Designing an antibody Fv against a recombinase

The target was a recombinase, or possibly one domain of it: MKGKTRTKEEIEFQNRIAGIGCIVCLNNGVENHEVSIHHIDGRTKAGAHFKVLPLCYPHHQLKDNSKPKRWFTLHDNKAEFEREYGTQYELLEQCEGMI

The starting Fv, with residues numbered sequentially along each chain: VH: EVKLVESGGGLVKPGGSLKLSCAASGFTFSFSFMSWVRQTPEKRLEWVATINNAGSVKYSLDSVKGRFTFFRDNARNTLYLQMSSLRSEDTAMYFCSRPLTIRQPPYWGQGTLVTVSS VL: DVLMTQTPLSLPVGLGDQASISCRSSQSLVSKYGIIYLEWYLQKPGQSPKLLIYKVSNRLSGVPDRFSGSGSGTDFTLKISRVEAEDLGVYYCFQRVPNSMTFGGGTKLEIK

The structures and binding effects described here are a computer model's best guesses, and none of them was measured.

The first variant, light Y33K, greatly decreased predicted affinity. In CDR-L1, the tyrosine had rested against target Y89, L92, E93 and E96 and made a hydrogen bond to E96. With lysine there, the antibody could not be placed reliably. A positive charge might seem a natural partner for those glutamates, but it may have been a poor fit for a partly hydrophobic patch with target K51 nearby. The starting Fv remained the working design.

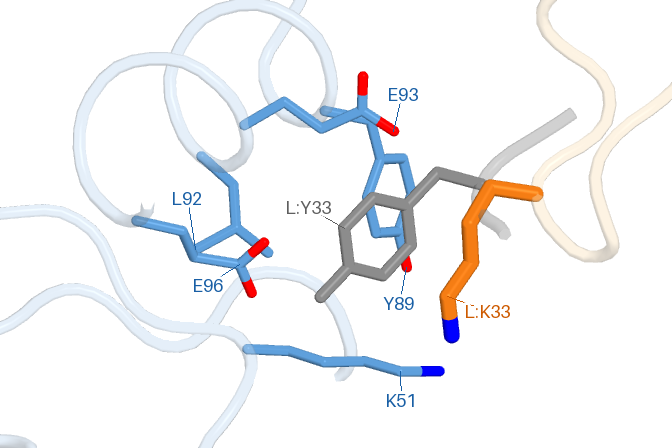
Light Y33K is laid onto the earlier pose near target Y89, L92, E93 and E96, with the old side chain gray, the new one orange and the target's residues blue. Here and below, any dashes link polar atoms that lie close in one sampled model; the description keeps to bonds found in a majority of the models.

Light Y33R/I35V/Y37E also brought a large decrease in predicted affinity. Beyond the contacts of light Y33, light I35 had leaned on target Y89 and E90, and light Y37 had hydrogen-bonded to target E93. No trustworthy pose emerged. A glutamate facing target E93 could be repelled by it, although the effects of these CDR-L1 mutations could not be separated.

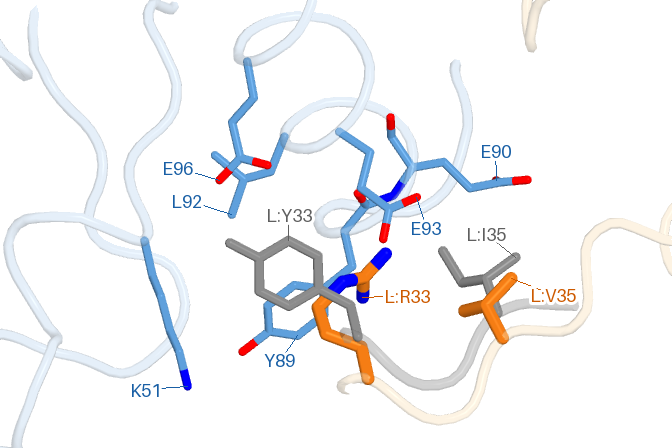
Light Y33R and I35V are overlaid on the earlier pose beside target Y89, E90, E93 and E96.

With heavy T28W and light S31K/K55R, predicted affinity fell sharply. Heavy T28 in CDR-H1 had only grazed target G29, whereas light S31 had a hydrogen bond to target E93, and light K55 in CDR-L2 had a salt bridge with target E90. Every replacement was larger, so crowding is plausible, but the new pose was too uncertain to show it.

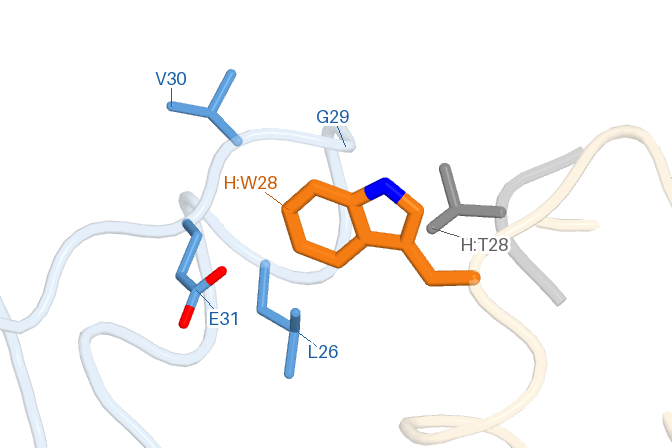
Heavy T28W is shown with target L26, G29, V30 and E31.

Heavy F31M left predicted affinity about the same. At this CDR-H1 position, methionine lay against target L26, G29 and E31 just as phenylalanine had, suggesting that a flexible hydrophobic side chain could stand in for the ring. The working design kept its phenylalanine.

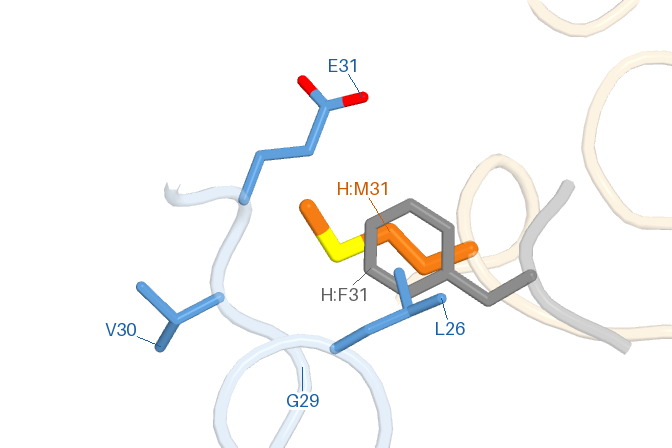
Heavy F31M sits beside target L26, G29 and E31.

Combining heavy F31K/S56Y with light Y33S decreased predicted affinity steeply and left the binding pose unresolved. The variant put a charge in place of the hydrophobic heavy F31, enlarged a CDR-H2 serine that had brushed target M98, and removed the light Y33 ring from the target helix. No single mutation could be assigned the loss.

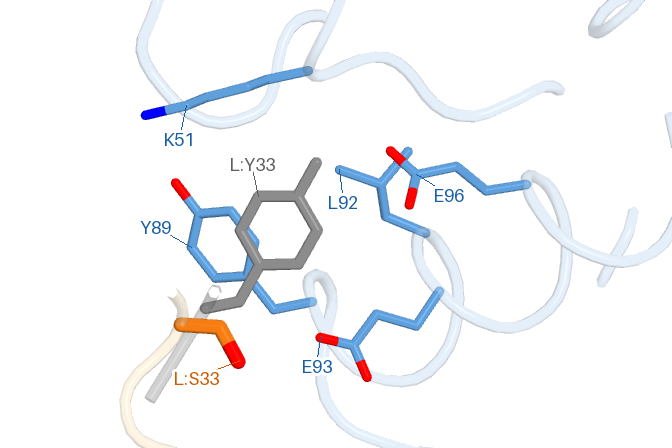
Light Y33S is superimposed on the earlier pose near target Y89, L92, E93 and E96.

Heavy S56W/T101I together with light P98G increased predicted affinity. The mutated residues' own contacts did little to explain this: heavy W56 had no stable contact, light position 98 in CDR-L3 had none before or after, and heavy I101 in CDR-H3 only just reached target N27 and Q94. Elsewhere, heavy K58 settled against target G97 and hydrogen-bonded to the backbone of target I99, so the gain may have come indirectly, through loop shape. This variant became the working design.

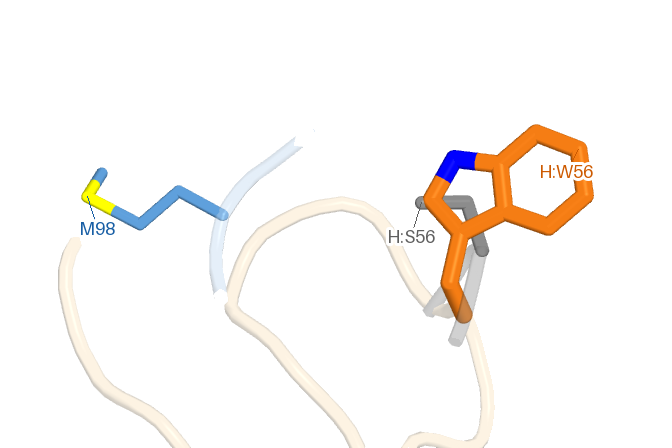
Heavy S56W is shown with target M98.

On this background, light Y33S alone made little difference to predicted affinity. Serine still touched target Y89 but gave up the tyrosine's contacts with target L92, E93 and E96. Light S31 also lost its hydrogen bond to target E93, while light R96 gained a salt bridge to that glutamate, perhaps in compensation. The ring thus appeared dispensable here, though the mutation was not carried forward.

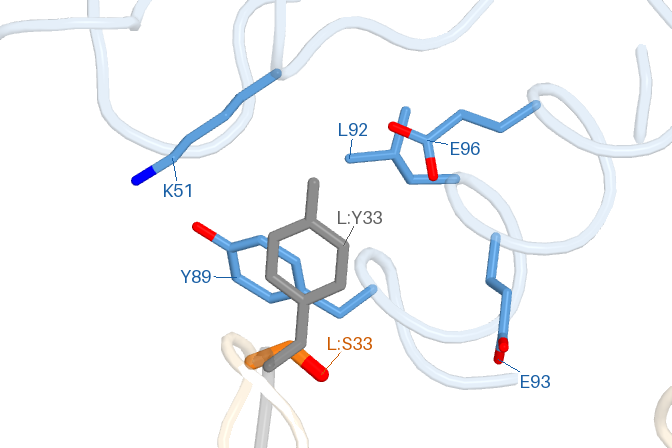
Light Y33S appears beside target Y89, L92, E93 and E96.

Heavy K58R with light S31R/Y33I caused a large drop in predicted affinity. The mutations replaced the residues that had hydrogen-bonded to target I99, E93 and E96, respectively, and no reliable complex was found. Since light position 33 had tolerated serine, loss of its ring seems an insufficient explanation. The branched isoleucine or either arginine may have been hard to accommodate.

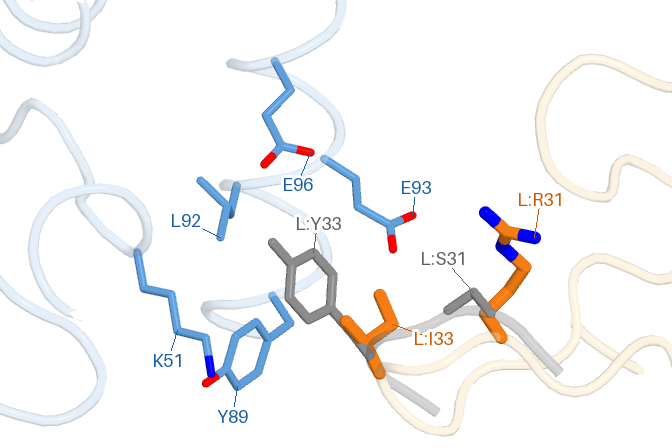
Light Y33I and S31R are laid onto the earlier pose near target Y89, L92, E93 and E96.

Heavy F33L/N52F plus light I35V likewise decreased predicted affinity greatly. Heavy F33 in CDR-H1 had covered target G97 and M98, and heavy N52 in CDR-H2 had hydrogen-bonded to their backbone. A phenylalanine side chain cannot make those bonds, which is one possible cause. With the pose uncertain, trimming heavy F33 or light I35 could not be ruled out.

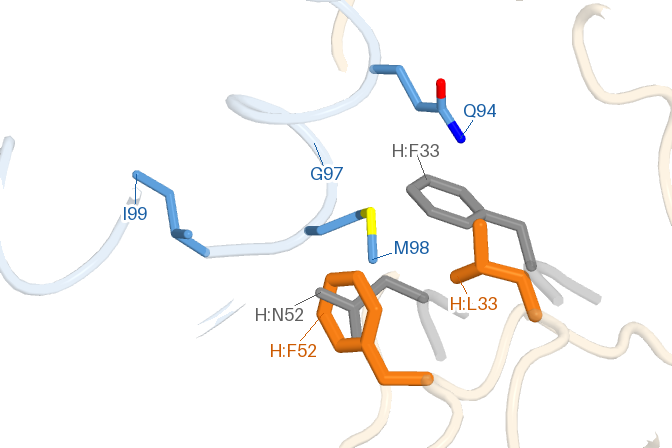
Heavy N52F and F33L are shown with target Q94, G97, M98 and I99.

The reversion heavy I101T left predicted affinity essentially unchanged. It removed only the glancing contacts with target N27 and Q94, suggesting that isoleucine had not been essential to the earlier gain. Heavy I101 stayed in the working design.

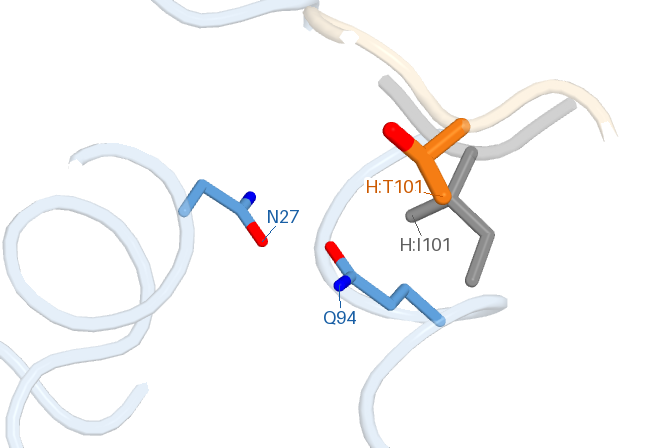
Heavy I101T is drawn with target N27 and Q94.

Heavy I102V increased predicted affinity. Isoleucine at this CDR-H3 position had rested on target E90 and L91, and valine kept both while also meeting target Q94. Valine has the same branching near the backbone but one less carbon, which may have let the loop sit more snugly against the helix. The mutation joined the working design.

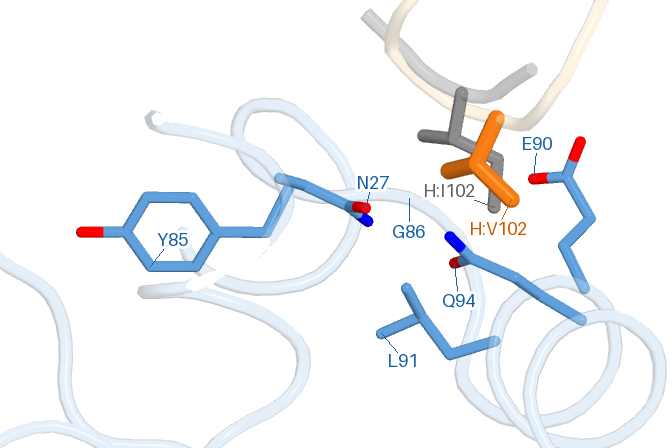
Heavy I102V is shown among target E90, L91 and Q94.

For heavy N52D/N53G/I101A, predicted affinity decreased sharply. Aspartate lost the hydrogen bonds from heavy N52 to the backbone of target G97 and M98, plausibly because it lacks asparagine's donor group. Glycine and alanine gave up contacts with target M98 and Q94, respectively. Heavy F33 and K58 also came away from target G97, and heavy W56 from target I99, which it had reached in the working design. The hold on the end of the target chain appeared to loosen as a whole.

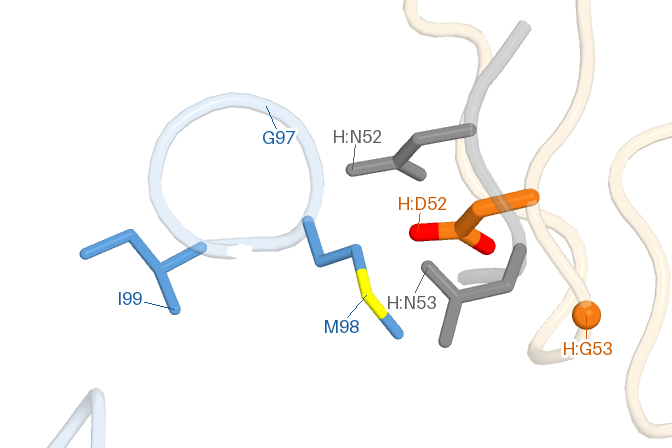
Heavy N52D and N53G appear with target G97, M98 and I99.

Heavy N52D/I101S/V102L produced another large decrease in predicted affinity. The antibody shifted on the target: heavy L102 lay against target N27 instead of E90, L91 and Q94, heavy S101 skimmed target N27 and N28, and heavy D52 ended up by target P58 and H59. Contacts with target G97, M98 and I99 were lost. Heavy N52D was shared with the previous variant, making it a suspect, but it was not tested alone.

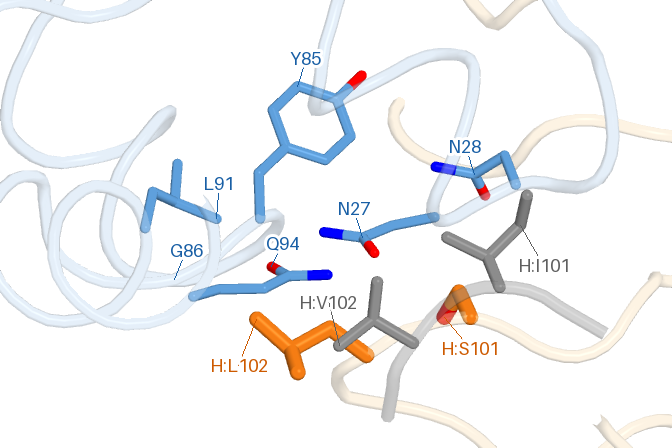
Heavy V102L and I101S are shown near target N27, N28, L91 and Q94, with the old binder laid onto the new pose.

Heavy N52H/R103H with light I35F decreased predicted affinity. Heavy H52 kept a hydrogen bond to the backbone of target M98 but not G97. In CDR-H3, heavy H103 bonded to the backbone of target E84 where arginine had bonded to R83, and light F35 retained contact with target Y89 and E90. Heavy K58 and Q104 gained hydrogen bonds to the target backbone, but these may not have offset the packing that heavy N53, W56 and K58 lost along target G97 to I99.

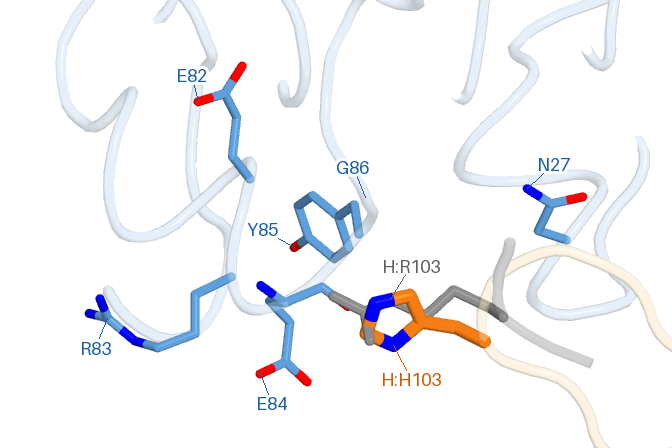
Heavy R103H sits beside target R83, E84, Y85 and G86.

With heavy I101M/V102Y/R103E, predicted affinity dropped a long way. The tyrosine left valine's site on target E90, L91 and Q94 and took over the arginine's contacts with target R83, Y85 and G86. Heavy M101 and E103 made only faint contact. Tyrosine may have been too large for the original site, and glutamate was probably unwelcome near target E84, though neither effect was isolated.

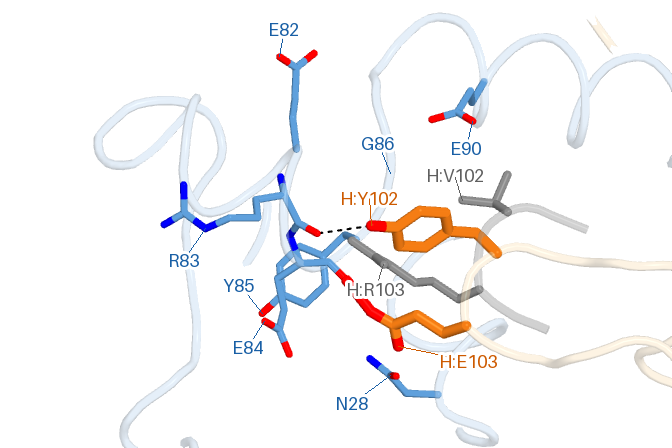
Heavy V102Y and R103E are drawn with target R83, E84, Y85, G86 and E90.

Heavy F33G/N53T/I101Y decreased predicted affinity by a wide margin. New contacts did form, including hydrogen bonding from heavy T53 to the backbone of target M98 and packing of heavy Y101 against that methionine. However, glycine left nothing where the heavy F33 ring had covered target G97 and M98, heavy N52 lost its bond to target G97, and heavy F31 slipped off target G29. The additions apparently could not make up for the losses.

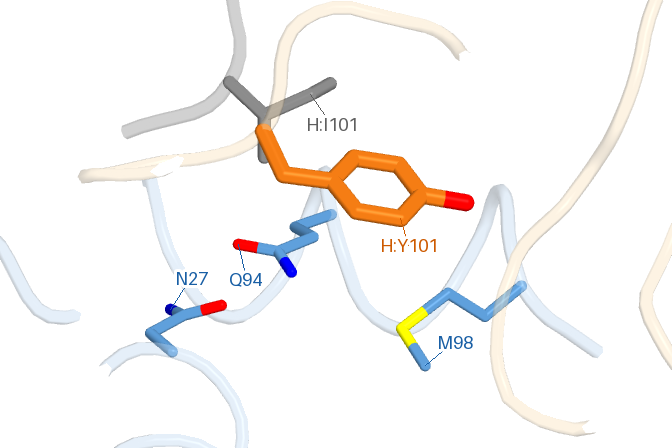
Heavy I101Y is shown with target N27, Q94 and M98.

Light S31N increased predicted affinity. Asparagine hydrogen-bonded to target E93 as serine had, so the local contacts did not explain the gain. Farther away, heavy Q104 acquired a hydrogen bond to the backbone of target N27, and heavy R103 moved off target Y85. The slightly longer neutral side chain may have allowed a small adjustment across the interface. The working design took on this mutation.

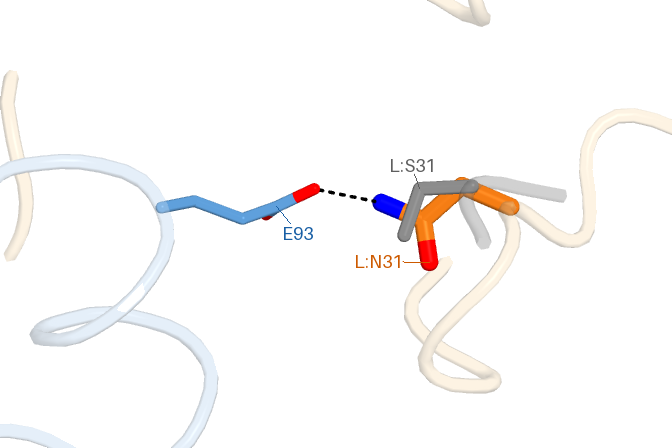
Light S31N appears next to target E93.

After light Y33H, predicted affinity held roughly steady. Histidine lay against target Y89, L92 and E93 much as tyrosine had, and its hydrogen bond went to target E93 instead of E96. That looked like an even trade, and the tyrosine was retained.

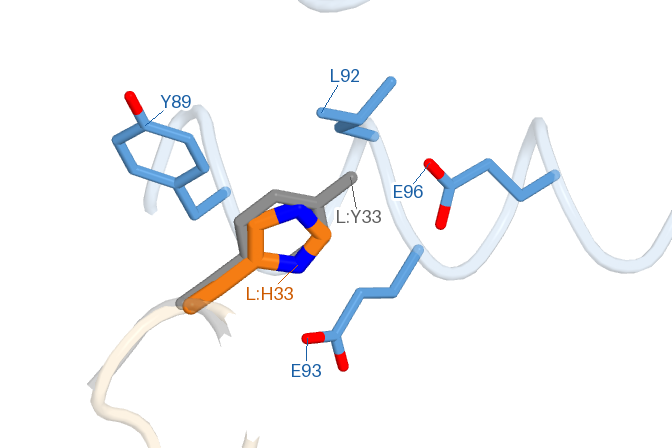
Light Y33H is shown with target Y89, L92, E93 and E96.

The best design overall carried heavy S56W/T101I/I102V and light S31N/P98G. Its predicted affinity was far higher than that of the starting Fv, and its interface was modelled with confidence.

Its sequence was: VH: EVKLVESGGGLVKPGGSLKLSCAASGFTFSFSFMSWVRQTPEKRLEWVATINNAGWVKYSLDSVKGRFTFFRDNARNTLYLQMSSLRSEDTAMYFCSRPLIVRQPPYWGQGTLVTVSS VL: DVLMTQTPLSLPVGLGDQASISCRSSQSLVNKYGIIYLEWYLQKPGQSPKLLIYKVSNRLSGVPDRFSGSGSGTDFTLKISRVEAEDLGVYYCFQRVGNSMTFGGGTKLEIK

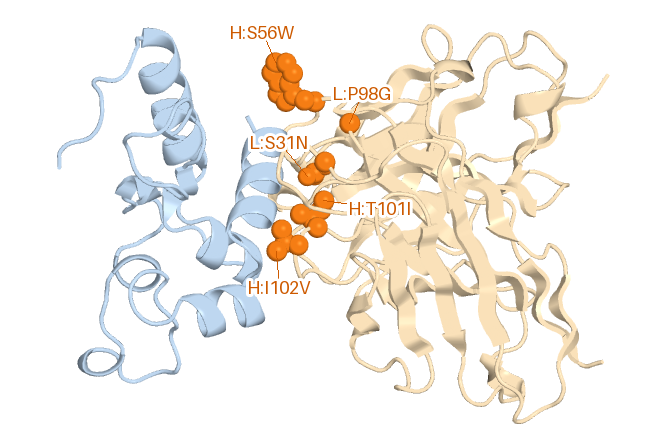
The final complex shows the target in pale blue and the binder in pale orange, with side chains that differ from the start as orange spheres.

Taken together, the predictions favored a binder that meets the target's acidic helix with hydrogen-bond donors and well-placed lysines: light N31 and Y37 at target E93, light K32 at target E96, and light K55 and heavy R103 at target E90. They also favored hydrophobic packing along that helix, from light I35 on target Y89 and E90 and from a compact valine at heavy position 102 on target E90, L91 and Q94. Light position 33 accepted tyrosine, histidine or serine. At target G97 and M98, the preferred arrangement was an aromatic heavy F33 beside a neutral donor at heavy N52, supported by heavy N53 and K58. Near target L26 and G29, either phenylalanine or methionine served at heavy position 31.

The predictions argued against adding positive charge to CDR-L1 simply because the helix is acidic: lysine at light position 33 was costly alone, and every combination with lysine or arginine at light position 31 or 33 fared poorly too. On the weaker evidence of combined mutations, they also disfavored shrinking heavy F33, replacing heavy N52, enlarging heavy V102 to leucine or tyrosine, and placing glutamate at light position 37 or heavy position 103, close to the target's own acidic residues.